User: The target is the extradiol ring-cleavage dioxygenase LigAB LigA subunit domain-containing protein from a Hyphomicrobiales bacterium, possibly just one domain of it.

Target sequence: MSAYQINKLCHRVYHDIPFREAVKADPANAVKDWPLTDEQRKALLEGDVKRLYEWGTHPFLLAHFTRWGLFGLTPALYAERIKDAKDPVV

Starting minibinder: SRLERESRREIDRRYARLERRYPGGTVRLKSVRRLKDEIIFIATFTYDGRTFILEALVFKEDGDMDIAAGAEGGSPAEPTPLAWEMADVLN

This is the structural model for those sequences.
């Protein structure tokens, strides 16, 4: 599955403060209407950045989740989870 | 394509802004990746003896753009305050 919608979500997180605050306050509700597969939504809500990256999510945008503590991510947790991630072919 | 040309002009304006913010820094375009739904422009930014990767992601559907920065080498894009500052300058 393409990571396109995950990348769009990262873009909106960076540029849309009300959306970013909604994700911080109630992440499941904030992303429930995004056009994601169940697998993508689960990975996002769990902060599974390794899977997100391996699907093709732009890593520099993905890392911004740690900037605002979204999906339970901190800089240390991000670094730990992504250290063994394989570069996507896309 | 028209989108790619327009995106490149906008990216060049943003890179110029970055070089003004960090005097002595140099941006060099390295490659362009053309994917099904996205165009990715990859460049380096060399400043104060360090090299950063700049990735400009363009969404073909609506022309939205993000440019992000990360340190060269190692794991994907470990977040740093400097990379966040550069992203703010670029976006």

Model: Every structure and binding outcome here is a computed prediction, not a measurement.

User: The first candidate is F59L/D66G/N91Q. Binder F59 packs against target Y4, N7, K8 and H11, D66 hydrogen-bonds to target H11 and H15, and N91 touches target Y14 and H15. How does binding change?

Model: Predicted binding weakens. Q91 gains a hydrogen bond to target H15, but L59 reaches only Y4 and K8, and glycine gives up both of D66's bonds. Those losses probably outweigh the gain.

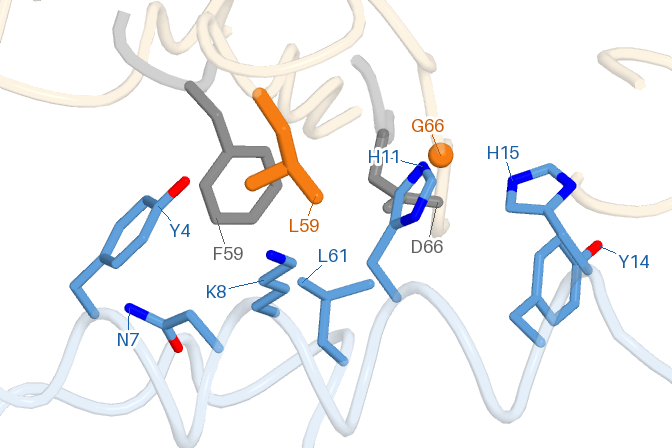
F59L and D66G near target K8, H11 and H15, with old side chains gray, new ones orange and target residues blue. The close-ups each come from a single predicted structure, whose polar contacts are dashed; some don't hold up in repeat predictions, and the text doesn't count them.

User: Next is F59I/D88W/N91F. Binder D88 hydrogen-bonds to target Y14 and forms a salt bridge with R67. Does this at least match the running best, still the starting design?

Model: No, it is predicted to fall far short, with no reliable pose. Tryptophan cannot replace that salt bridge, but any of these mutations could be responsible.

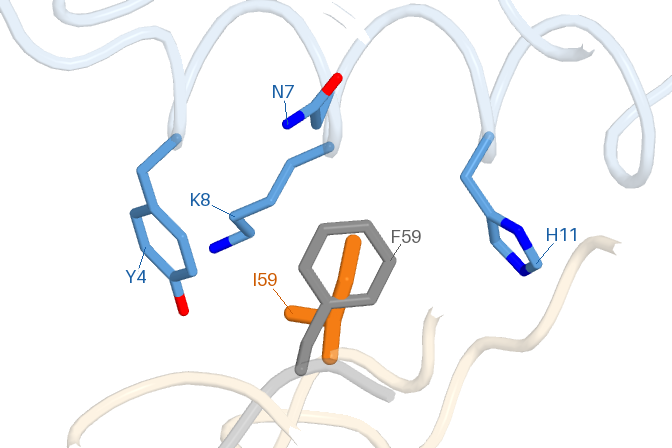
F59I beside target Y4, N7, K8 and H11.

User: Is F59L alone, replacing the ring that lies against the target helix, favourable?

Model: It is predicted to be unfavourable. Leucine keeps target Y4, N7 and K8 but misses H11. A broad aromatic face probably covers this surface better.

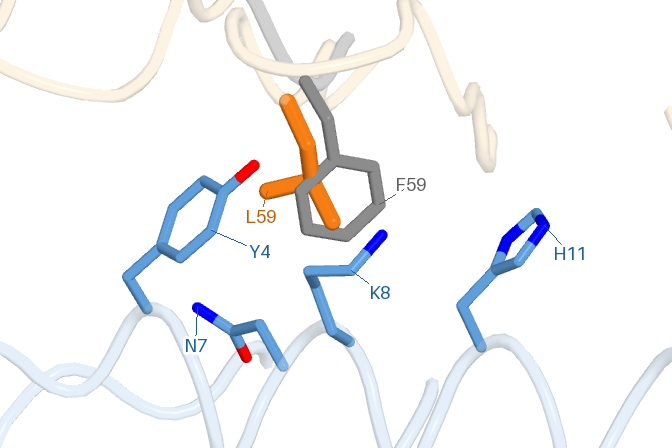
F59L against target Y4, N7, K8 and H11.

User: Binder L57 packs against target N7 and H58, and E61 hydrogen-bonds to target Y4. Would switching to L57H/F59Y/E61I help?

Model: No, it is a predicted setback. H57 and Y59 both hydrogen-bond to target H58, and I61 rests on Y4. However, Y59 leaves target K8 and H11, and binder E38 loses its bond to N7, so the new bonds may not repay the rearrangement.

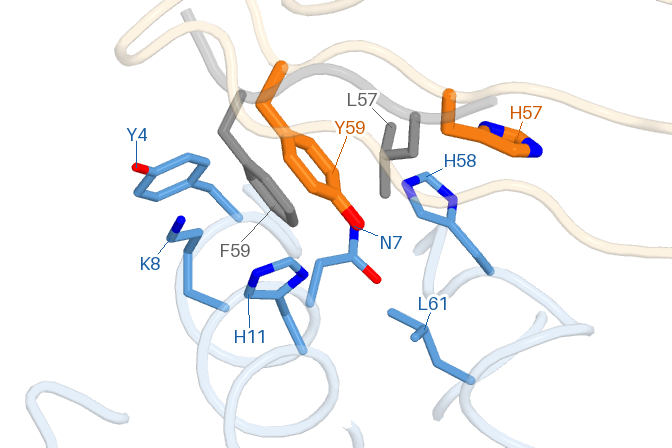
L57H and F59Y near target Y4, N7 and H58.

User: Binder W84 lies against target R67. Would you keep F59Y/W84M?

Model: Predicted binding is about the same, so the running best stays. Y59 touches target Y4, N7 and K8, and M84 settles on A63. Tyrosine misses H11 just as leucine does, suggesting that the ring matters more than that contact.

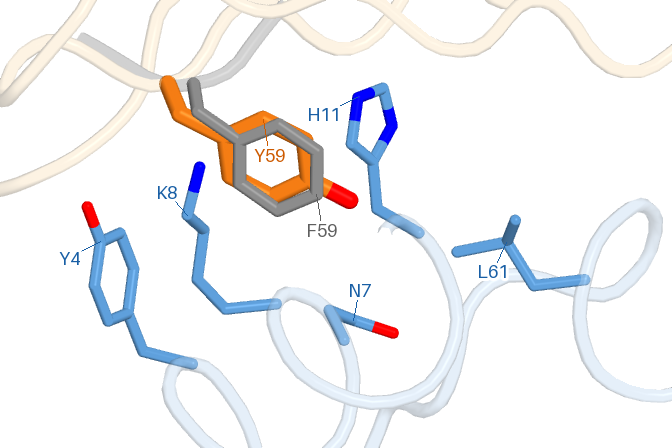
F59Y beside target Y4, N7, K8 and H11.

User: What does F59V/E78K do? Binder E78 only grazes target Y78.

Model: Modelled binding drops. V59 reaches only target Y4, and K78 finds no lasting partner. This fits a need for a large side chain at 59, though lysine may contribute.

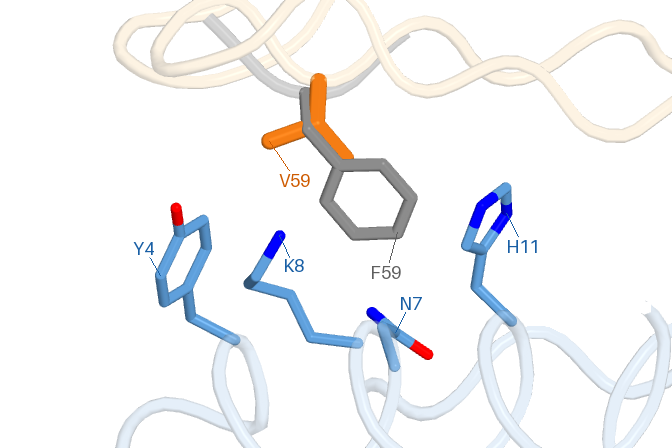
F59V near target Y4, N7, K8 and H11.

User: E61R replaces the binder loop glutamate bonded to target Y4. Is it at least as good as the running best?

Model: Yes, it is predicted to surpass it and becomes the running best. R61 packs against target Y4 and makes a backbone hydrogen bond with it, while binder D66 gains a salt bridge to target K8. Either could help, although other contacts are lost.

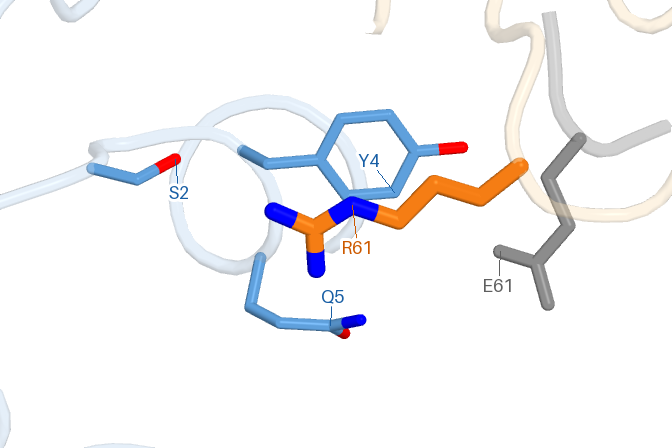
E61R beside target S2, Y4 and Q5.

User: Binder A77 now touches target A79. Is A77S favourable or unfavourable?

Model: Neither; it looks neutral in the prediction and is not adopted. Serine merely brushes target Y78, A79 and I82, so its hydroxyl apparently adds little.

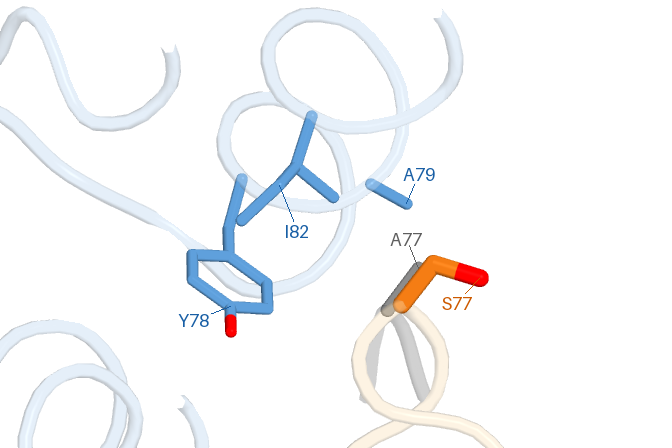
A77S near target Y78, A79 and I82.

User: Binder I40 rests on target H58, while P76 touches target P59 and makes a backbone hydrogen bond with Y78. Would I40L/P76A be an upgrade?

Model: Yes, a predicted improvement, and both mutations carry forward. L40 only skims target H58 and F60, and A76 keeps P59 without the hydrogen bond. The contacts do not explain the gain.

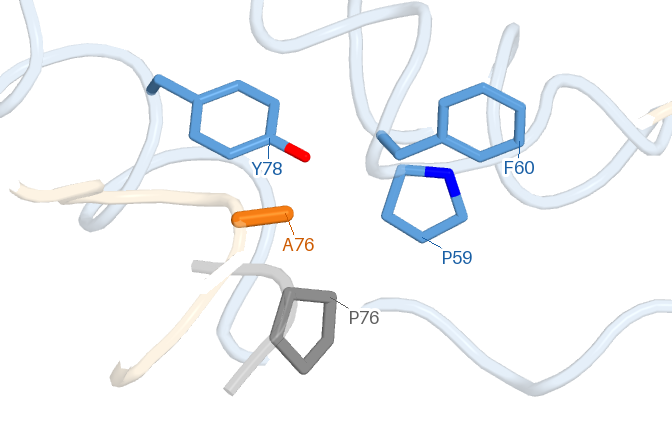
P76A near target P59, F60 and Y78.

User: W84R replaces the binder tryptophan against target R67. Keep it or drop it?

Model: Drop it; predicted binding suffers badly, and no dependable pose emerges. A positive charge beside target R67 is probably repelled, whereas neutral methionine is tolerated in F59Y/W84M.

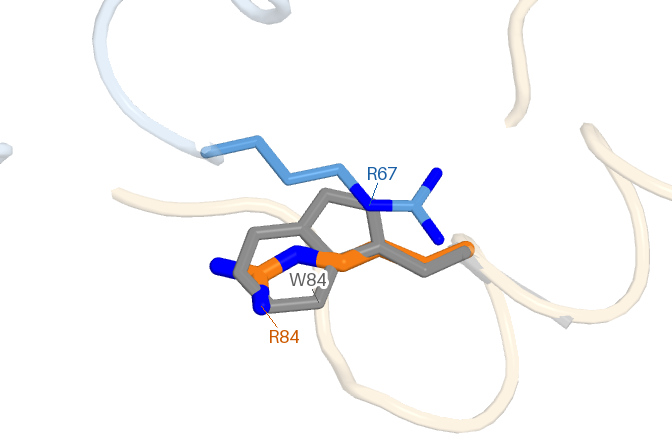
W84R near target R67, overlaid on the earlier design's pose.

User: Binder E55 packs against target F60, E78 grazes target P75, and L90 has no regular contact. What is the effect of E55V/E78F/L90A?

Model: Predicted binding strengthens, making this the running best. The pose shifts: F78 covers target Y78, A79 and I82, V55 stays on F60, and A90 remains out of contact. Trading charges for nonpolar groups plausibly suits these hydrophobic patches, but no single mutation can take the credit.

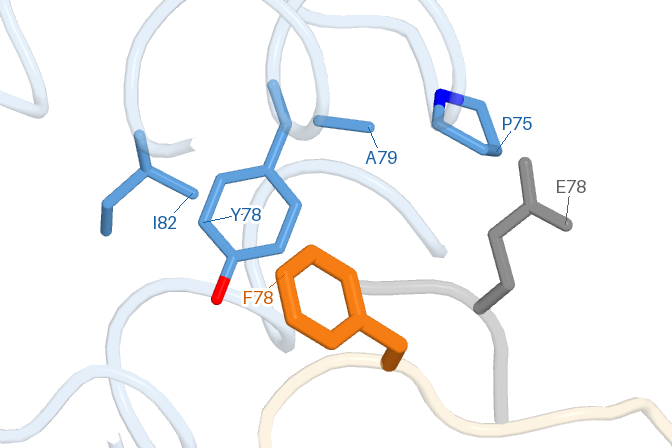
E78F beside target P75, Y78, A79 and I82.

User: Binder R61 touches target Y4, D62 pairs with K8, and N91 now hydrogen-bonds to Y14. Does R61M/D62W/N91F hold its own?

Model: No, it is predicted to be far weaker. W62 packs on target Y4 and K8 without the salt bridge, M61 hardly reaches Y4, and F91 loses contact. Binder D66 also loses hydrogen bonds. Nonpolar bulk seems a poor substitute for these polar links.

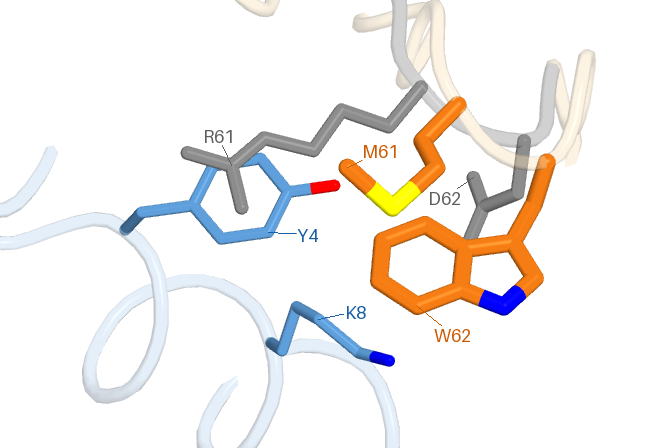
R61M and D62W near target Y4 and K8.

User: Binder L57 now rests on target H58 and F60, F59 on N7, K8 and H11, and D66 bonds to H11, H15 and H64. Is L57F/F59Y/D66V favourable?

Model: It is predicted to be strongly unfavourable, with no credible pose. Valine cannot hydrogen-bond to the target histidines, a likely cost, though crowding by the new rings is also possible.

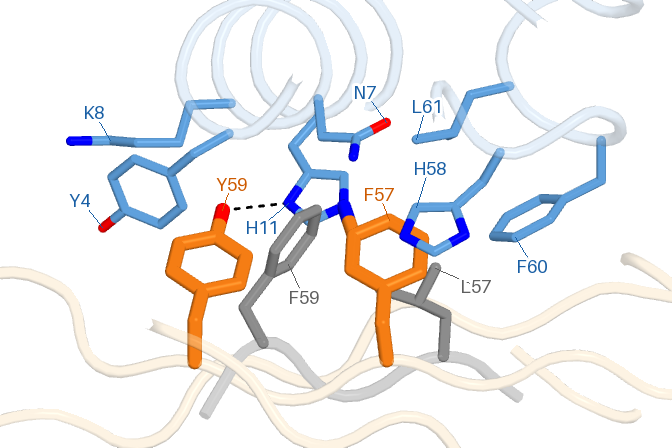
L57F and F59Y near target H11, H58 and F60.

User: Binder L35, in a loop, just brushes target H58. Would moving to L35F improve things?

Model: No, it is a step back in the prediction. The ring also only brushes target H58, so the contacts leave the decline unexplained.

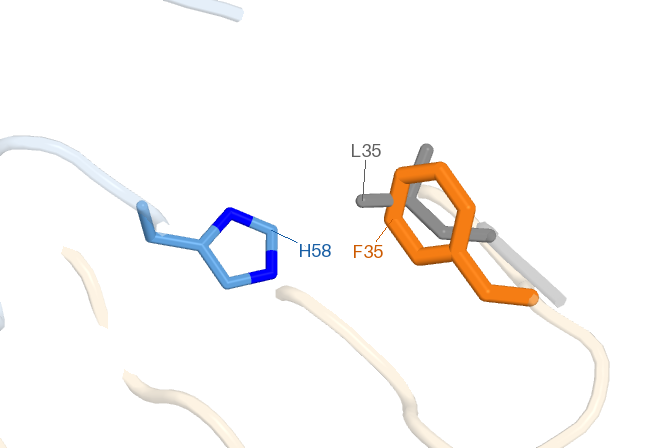
L35F beside target H58.

User: R61E restores the original glutamate where the binder's arginine packs on target Y4. Would you keep it?

Model: Either way; predicted binding hardly moves, so R61 stays. E61 both packs against target Y4 and hydrogen-bonds to it. Arginine's earlier advantage therefore seems to depend on the surrounding design.

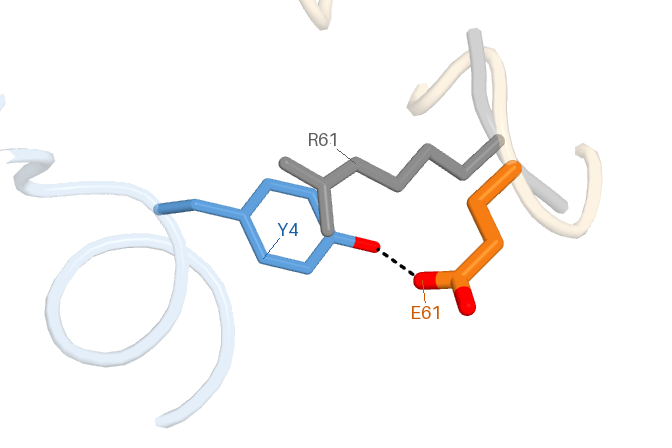
R61E beside target Y4.

User: Binder E38 now hydrogen-bonds to target H58, F78 covers target Y78, A79 and I82, and W84 lies on R67. How does E38P/F78V/W84Q affect binding?

Model: Predicted binding falls sharply, and the binder docks differently. P38 lands on target P59 and A63, while V78 and Q84 make no lasting contact. Losing both aromatic anchors may be responsible, or proline may distort its strand.

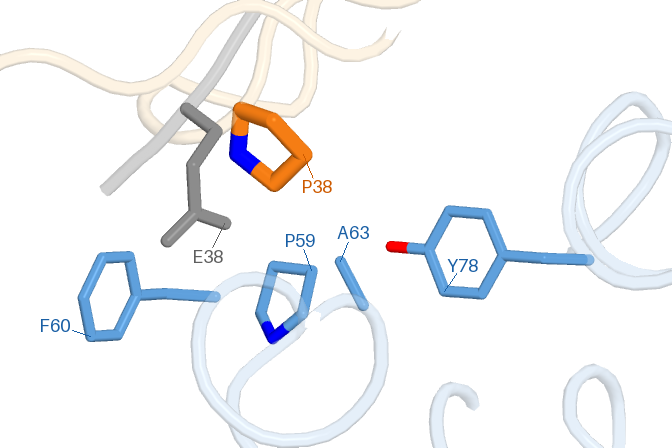
E38P near target P59, F60 and A63, with the old binder overlaid on the new pose.

User: Which design is best overall?

Model: The one carrying I40L/E55V/E61R/P76A/E78F/L90A, which has a confidently modelled interface and is predicted to bind far better than the start.

Final sequence: SRLERESRREIDRRYARLERRYPGGTVRLKSVRRLKDEILFIATFTYDGRTFILVALVFKRDGDMDIAAGAEGGSAAFPTPLAWEMADVAN

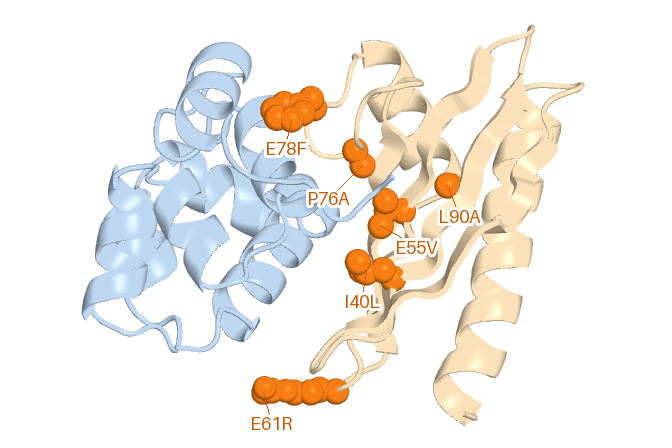
The final complex, with the target pale blue, the binder pale orange and side chains that differ from the start as orange spheres.

User: What does this target want from a binder?

Model: The predictions favour an aromatic ring at binder position 59 against target N7 and K8, and W84 against target R67. They also favour nonpolar cover, with V55 and L57 on target F60 and F78 on target Y78, A79 and I82, although V55 and F78 are only tested alongside other mutations.

The favoured design keeps its polar links: binder D62 and D64 to target K8, D66 to H11, H15 and H64, D88 to Y14 and R67, and N91 to Y14. Position 61 accepts either arginine or glutamate against target Y4.

The predictions argue against aliphatic residues at 59, arginine at 84 and phenylalanine at 35. On the evidence of combined mutations only, they also discourage removing the aspartates at 62, 66 and 88.